# Side-chain substitutions in a nanobody designed against an Rrf2 family regulator

The starting design is a 114-residue nanobody (VHH) that uses all three CDRs and part of its framework to meet an Rrf2 family transcriptional regulator from Planctomycetota.

Target sequence: MAIIKRETDYAVRALRKLAGADDFVSVSVLAEGEDVPAIFLRKIMQRLNRAGMVQSRQGPFGGYRLNVAPEDITLLDVVETVQGPLVMNECFVEPEVCRRTEFCPVRVRLAELQVELNARLAEVTLGEVFSAEPAGEGAAR

Starting design: DVQLQESGGGLVQAGGSLRLSCAASGSFDDFLIVGWWRQAPGKEREFVARIIPGNKPLLADSVKGRFTISIDSAENTLALQMNRLKPEDTAVYYCFAYQDGDYWGQGTQVTVSS

Folding the sequences together gives this model.
Amino acid sequence: MAIIKRETDYAVRALRKLAGADDFVSVSVLAEGEDVPAIFLRKIMQRLNRAGMVQSRQGPFGGYRLNVAPEDITLLDVVETVQGPLVMNECFVEPEVCRRTEFCPVRVRLAELQVELNARLAEVTLGEVFSAEPAGEGAAR
Amino acid sequence: DVQLQESGGGLVQAGGSLRLSCAASGSFDDFLIVGWWRQAPGKEREFVARIIPGNKPLLADSVKGRFTISIDSAENTLALQMNRLKPEDTAVYYCFAYQDGDYWGQGTQVTVSS
Repeated sequence: MAIIKRETDYAVRALRKLAGADDFVSVSVLAEGEDVPAIFLRKIMQRLNRAGMVQSRQGPFGGYRLNVAPEDITLLDVVETVQGPLVMNECFVEPEVCRRTEFCPVRVRLAELQVELNARLAEVTLGEVFSAEPAGEGAAR
Repeated sequence: DVQLQESGGGLVQAGGSLRLSCAASGSFDDFLIVGWWRQAPGKEREFVARIIPGNKPLLADSVKGRFTISIDSAENTLALQMNRLKPEDTAVYYCFAYQDGDYWGQGTQVTVSS
């Protein structure tokens, strides 16, 4: 079971394509070569727009463009924007699921791991992710 | 239904400062995204700053270094501190929150005179 959902993978890939572009990119172009319907990708891009990561433009030459530098976007930002808060189990978001939330030894240890996981994801920027990729057609740096 | 109310707008000379506040009928901790957008006359509404609660803020390049966004959890308010204001910052500023839908305040006018 993956903690990071496919929606987040698609978001990161779309953001990479935008980082390599000079102008607005349509959802159709962003979806090229991806195993995702353009309608689904459009929903992801709307979430990224709400979070200020991308700017949208309407019209025949419209689409999406990065609104901020990749160095200012963390993996945690993308995860939480697209799939919501990243949690180790249901007790962290729905206390009524776990009857002993405050004093449960398992919850205490999982809360510690949750903080560390979030901190690690927040340390990684998309600028670093995109720079680590092999040199290719505009994907480096 | 969530209600957002801005305050703190006004007229200020270039180089001056203003602090905007937004109060919400619900807890800001319950939203996925909270932030500020602005709209100048004849232009589309544009992103200014946002917080995903528990994360560091994100600011538009045009305001980085001059604006600061924060949540005061005790007061349950979202603040935008605007320093070194320029005439280009003149706009209606909207408090924004996202949860199960988009929620917008009524807007507060900020006018920066040269």

Numbering runs sequentially along each chain, without an antibody scheme. All structures and binding outcomes here come from computational prediction, and none is measured experimentally.

The target's helical Arg50 is surrounded by binder Ile33, Trp37, Phe96, Tyr98 and Asp102. The binder has its own Arg50, in CDR2, which reaches target Ala51 and Asp77. Nearby, binder Asn55 hydrogen-bonds to target Glu80, and binder Leu58 rests against target Val68 and Asp72. Each candidate is made from the current lead, the best design so far, and compared with it.

## Aspartate 102 to glutamine

Set against the starting design, aspartate 102 to glutamine is at a large disadvantage in predicted binding. This CDR3 aspartate forms a salt bridge with target Arg50, and the candidate has no reliable pose. Glutamine is longer and neutral, so the lost charge pairing is a plausible cause.

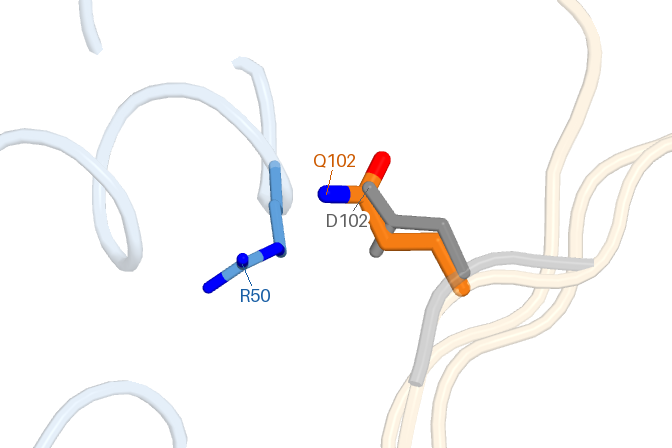
Aspartate 102 to glutamine beside target Arg50, overlaid on the earlier pose, with the old side chain gray, the new one orange and target residues blue. Here and below, any dashes link polar atoms that lie close in one sampled model; a bond that most other predictions lack is treated as absent in the text.

## Leucine 32 to phenylalanine

Incorporating leucine 32 to phenylalanine is predicted to boost affinity. In CDR1, leucine only grazes target Pro85, whereas phenylalanine packs against that loop residue. Aromatic rings sit well on proline, which may outweigh the accompanying loss of contact between binder Trp37 and target Arg50. This candidate becomes the current lead.

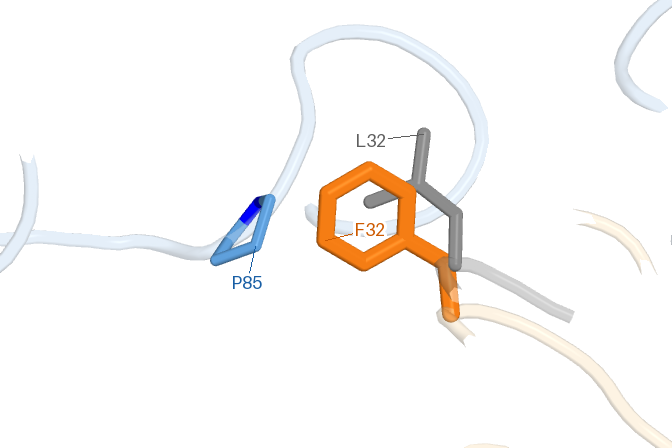
Leucine 32 to phenylalanine beside target Pro85.

## Phenylalanine 96 to aspartate

The computed change in binding for phenylalanine 96 to aspartate is a large decrease. The CDR3 ring lies against target Arg50, and with aspartate the complex is poorly defined. Although a carboxylate could pair with arginine, this position appears to need a broad packing surface.

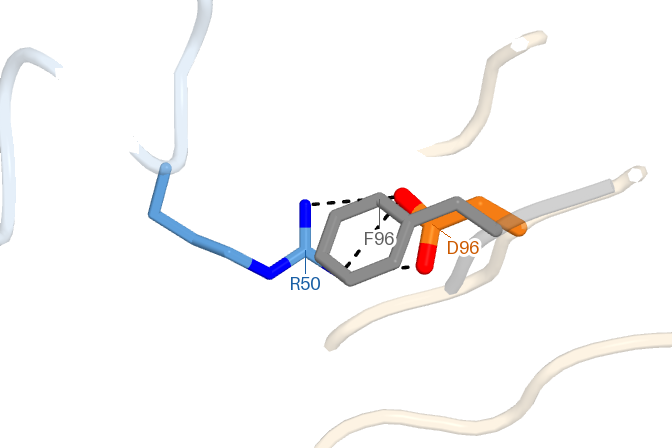
Phenylalanine 96 to aspartate beside target Arg50.

## Leucine 58 to phenylalanine

With leucine 58 to phenylalanine, the binder is expected to bind far less avidly than the current lead. The CDR2 leucine fits against target Val68 and Asp72, while the candidate finds no dependable placement. A rigid ring may be too bulky here.

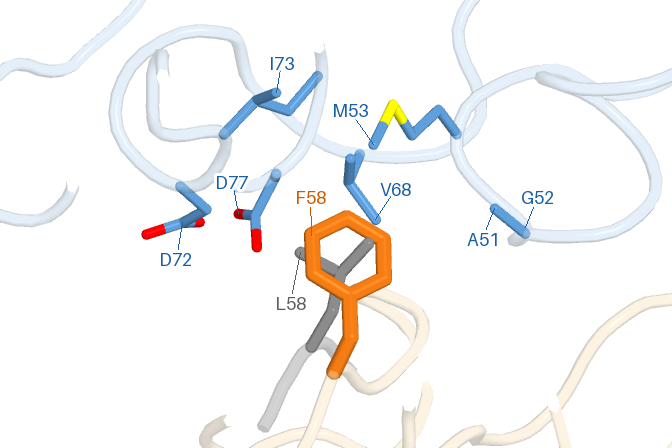
Leucine 58 to phenylalanine near target Met53, Val68 and Asp72.

## Leucine 58 to methionine

Leucine 58 to methionine is predicted to disfavor complex formation. Methionine keeps the contact with target Val68 and reaches Met53 and Ile73, but leaves Asp72. Since both hydrophobic replacements fall short, leucine's compact, branched shape seems to matter.

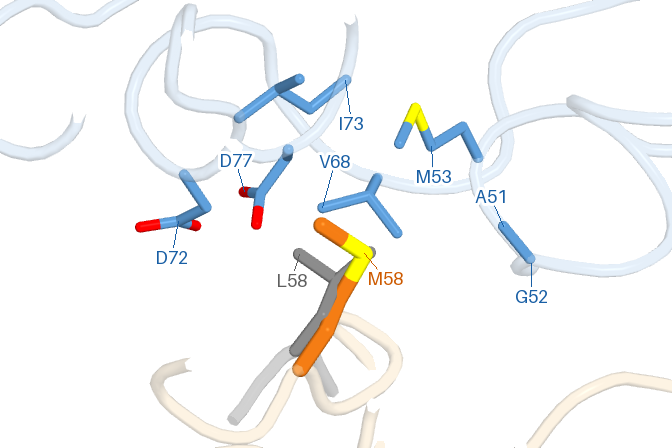
Leucine 58 to methionine among target Met53, Val68, Asp72 and Ile73.

## Arginine 50 to lysine

For binder arginine 50 to lysine, the predicted advantage lies heavily with the current lead. The arginine hydrogen-bonds to the backbone of target Ala51 and forms a salt bridge with Asp77. Lysine yields no credible pose, suggesting that positive charge alone cannot reproduce this arrangement.

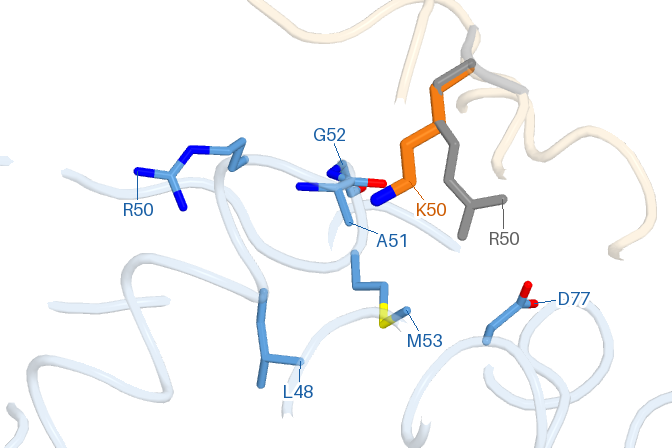
Binder arginine 50 to lysine near target Ala51 and Asp77, overlaid on the earlier pose.

## Leucine 59 to isoleucine

Introducing leucine 59 to isoleucine raises the modelled affinity. Either CDR2 side chain only brushes target Val68, but binder Asp61 gains a backbone-to-backbone hydrogen bond with target Asn67. The β-branched residue may help indirectly, by settling the neighboring backbone. The substitution is carried forward.

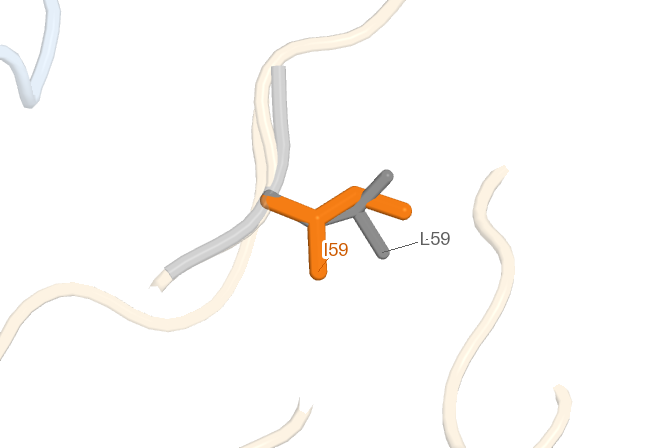
Leucine 59 to isoleucine, with no target residue close enough to draw.

## Isoleucine 59 to valine

Isoleucine 59 to valine produces essentially no change in computed binding. Valine is equally marginal against target Val68, and binder Leu58 loses a contact with target Met53. Both residues are β-branched, consistent with a role in backbone shape. The current lead keeps Ile59.

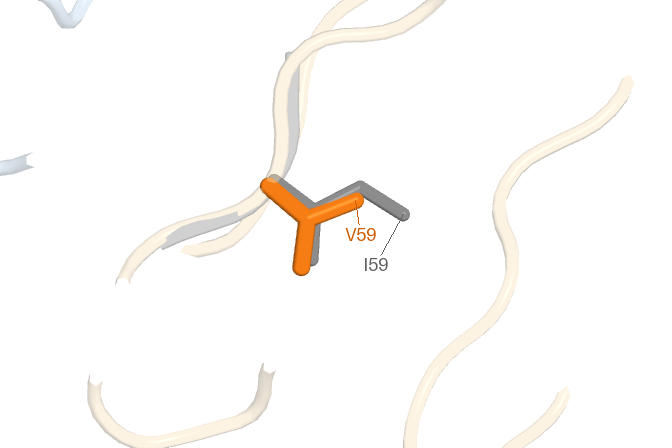
Isoleucine 59 to valine, with no target residue within drawing range.

## Phenylalanine 32 to tyrosine and proline 53 to arginine

A binder carrying phenylalanine 32 to tyrosine and proline 53 to arginine should, by prediction, bind far less avidly than the current lead. Binder Phe32 by now packs against target Glu80 and Thr81; tyrosine contacts Glu80 and Pro85 and hydrogen-bonds to the Glu80 backbone. In CDR2, Arg53 skims target Glu80, where proline has no lasting contact, and binder Arg45 gains a backbone hydrogen bond to target Gln55. These contacts do not explain the decline, and neither substitution is tested alone.

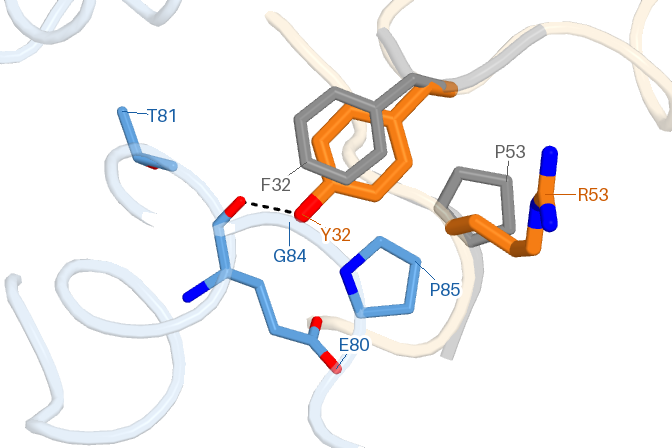
Phenylalanine 32 to tyrosine and proline 53 to arginine near target Glu80, Thr81 and Pro85.

## Isoleucine 33 to glutamate and proline 53 to lysine

Together, isoleucine 33 to glutamate and proline 53 to lysine strongly disfavor the complex in the model, leaving its arrangement uncertain. Ile33 in CDR1 packs against target Arg50 and Ala51, whereas Pro53 has no stable partner. Putting a charge in that nonpolar contact may be costly, but the two effects cannot be separated.

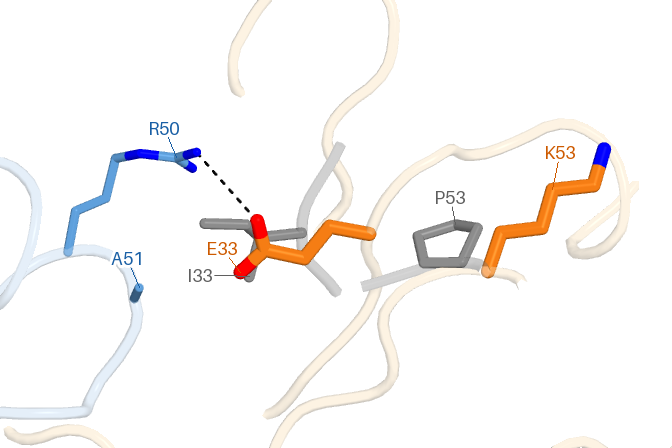
Isoleucine 33 to glutamate and proline 53 to lysine, with target Arg50 and Ala51.

## Leucine 58 to asparagine and isoleucine 59 to leucine

Pairing leucine 58 to asparagine with isoleucine 59 to leucine gives the current lead a wide advantage in predicted binding. No clear pose replaces Leu58's packing against target Met53, Val68 and Asp72 or Ile59's light touch on Val68. Earlier designs accommodate Leu59, so suspicion falls mainly on the polar asparagine, though both changes may contribute.

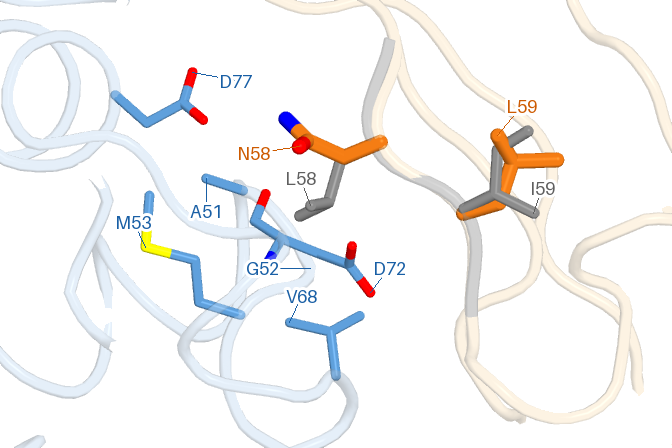
Leucine 58 to asparagine and isoleucine 59 to leucine near target Met53, Val68 and Asp72, overlaid on the earlier pose.

## Tyrosine 98 to asparagine

Incorporating tyrosine 98 to asparagine is expected to reduce affinity sharply. This second CDR3 ring also rests on target Arg50, and the candidate cannot be placed with confidence. A short amide probably cannot replace an aromatic face against arginine.

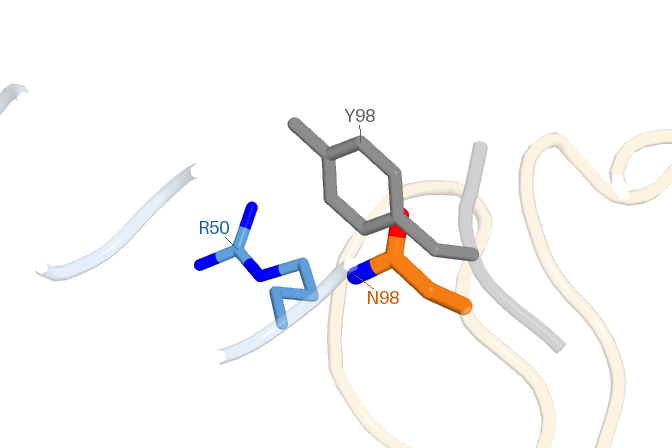
Tyrosine 98 to asparagine beside target Arg50.

## Isoleucine 52 to leucine and proline 53 to arginine

For isoleucine 52 to leucine with proline 53 to arginine, computed binding increases. Like isoleucine, Leu52 lightly touches target Glu80 and Thr81, and it also approaches Asp77. Arg53 packs against target Pro85, a contact proline lacks, which may extend the interface. Arg53 also occurs in the unsuccessful Tyr32 candidate, so credit belongs to the pair, and both enter the current lead.

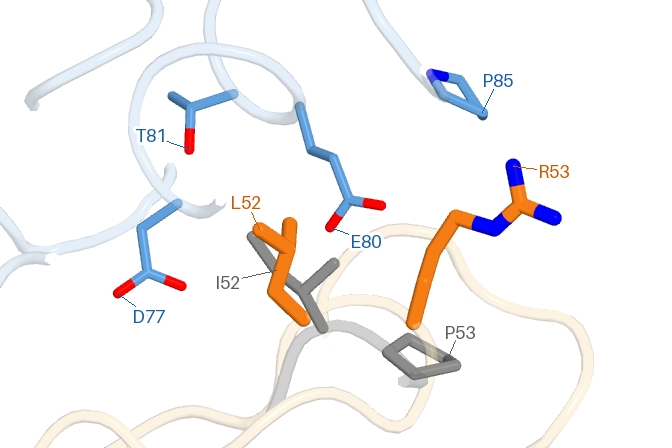
Isoleucine 52 to leucine and proline 53 to arginine near target Asp77, Glu80, Thr81 and Pro85.

## Phenylalanine 32 to leucine

Reverting phenylalanine 32 to leucine gives a binder expected to bind less avidly than the current lead. The ring now packs against target Glu80, while leucine holds no steady contact. Phenylalanine thus prevails in two backgrounds, probably through its greater reach, and is retained.

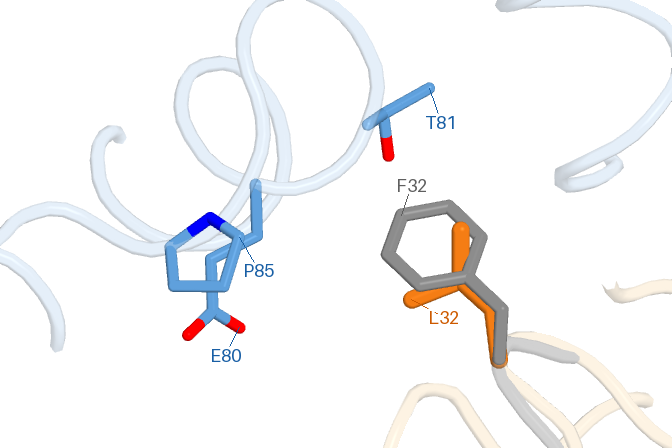
Phenylalanine 32 to leucine near target Glu80, Thr81 and Pro85.

## Aspartate 29 to leucine and glycine 101 to asparagine

Aspartate 29 to leucine with glycine 101 to asparagine leaves predicted complex formation about the same. Neither position, in CDR1 and CDR3 respectively, engages the target consistently before or after, which plausibly explains the tolerance. Neither substitution is kept.

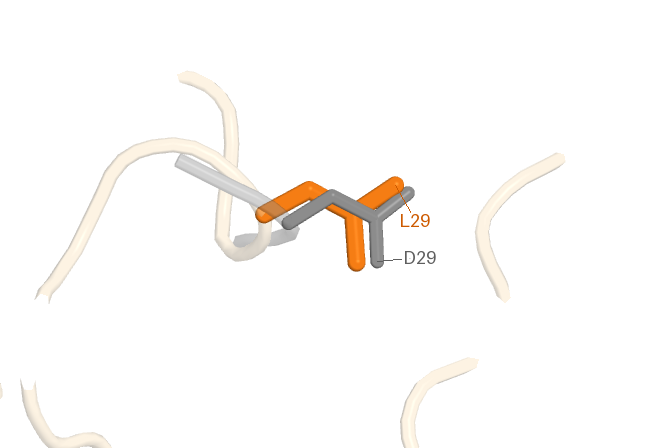
Aspartate 29 to leucine, with no target residue near enough to show.

## Arginine 50 to serine

Binder arginine 50 to serine roughly ties with the current lead in predicted binding. The arginine, which no longer bridges to target Asp77, packs against Ala51 and hydrogen-bonds to its backbone. Serine preserves that bond, while binder Leu52 gains packing on target Ala51 and binder Leu58 loses target Asp72. Given the earlier lysine result, albeit in another background, hydrogen-bond geometry may matter more than charge. The arginine stays.

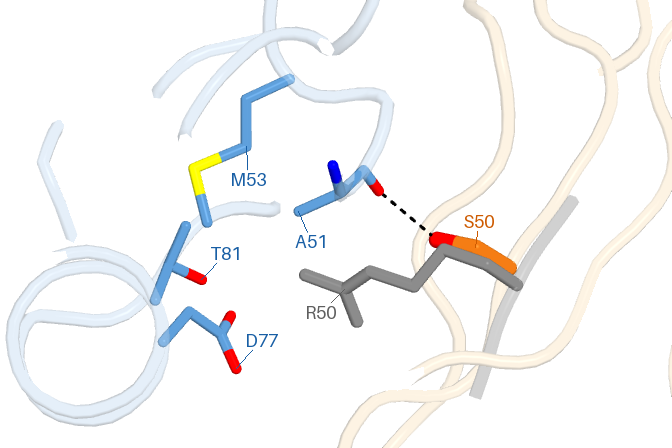
Binder arginine 50 to serine near target Ala51, Met53 and Asp77.

## Phenylalanine 96 to leucine

Phenylalanine 96 to leucine brings a large decrease in computed binding. Leucine fails to maintain the ring's contact with target Arg50. With aspartate also faring badly, the requirement appears to be an aromatic face, which can form a cation–π interaction that neither replacement offers.

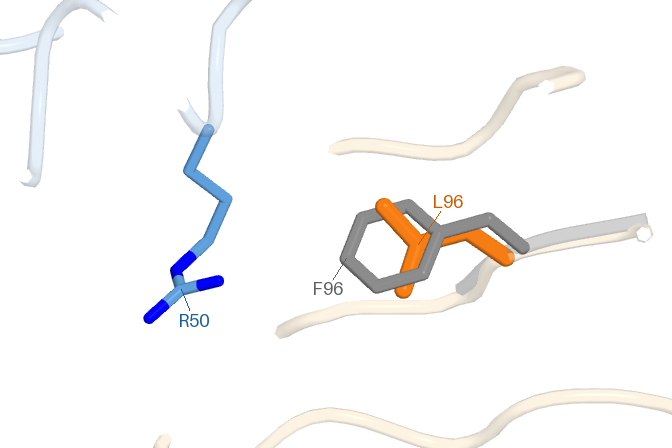
Phenylalanine 96 to leucine beside target Arg50.

## The final design and what the target favors

The best design carries leucine 32 to phenylalanine, isoleucine 52 to leucine, proline 53 to arginine and leucine 59 to isoleucine. It is predicted to bind far better than the starting design, with a confidently modelled interface.

Final design: DVQLQESGGGLVQAGGSLRLSCAASGSFDDFFIVGWWRQAPGKEREFVARILRGNKPLIADSVKGRFTISIDSAENTLALQMNRLKPEDTAVYYCFAYQDGDYWGQGTQVTVSS

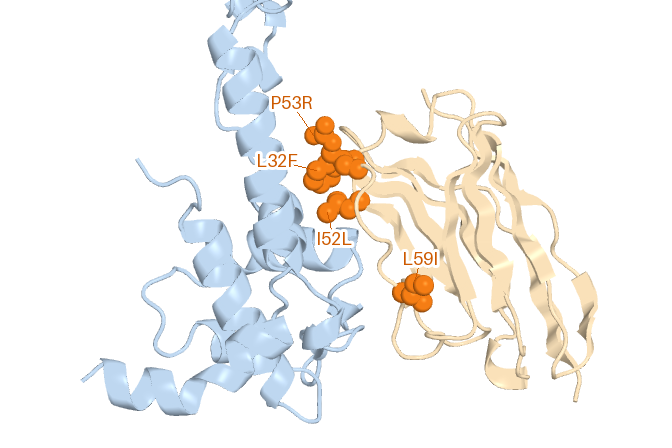
The final complex, with the target pale blue, the binder pale orange and side chains that differ from the start as orange spheres.

The predictions favor enclosing target Arg50 with aromatic rings at binder positions 96 and 98, a carboxylate at 102 and, less certainly, nonpolar Ile33. Against target Met53, Val68 and Asp72 they favor leucine at 58, followed by a β-branched residue at 59. Binder position 50 accepts arginine or serine, each hydrogen-bonding to the backbone of target Ala51. Around target Glu80 and Pro85, the preference is for phenylalanine at 32 and the Leu52–Arg53 pair. Binder Phe47, Asn55, Asp61 and Lys64 add contacts whose importance is untested.

By the same predictions, a binder should avoid losing either CDR3 ring, neutralizing Asp102, placing lysine at 50, or giving position 58 a bulkier, more flexible or polar side chain. The Tyr32–Arg53 pair is also disfavored despite its new hydrogen bonds, so added contacts alone are no assurance of stronger predicted binding.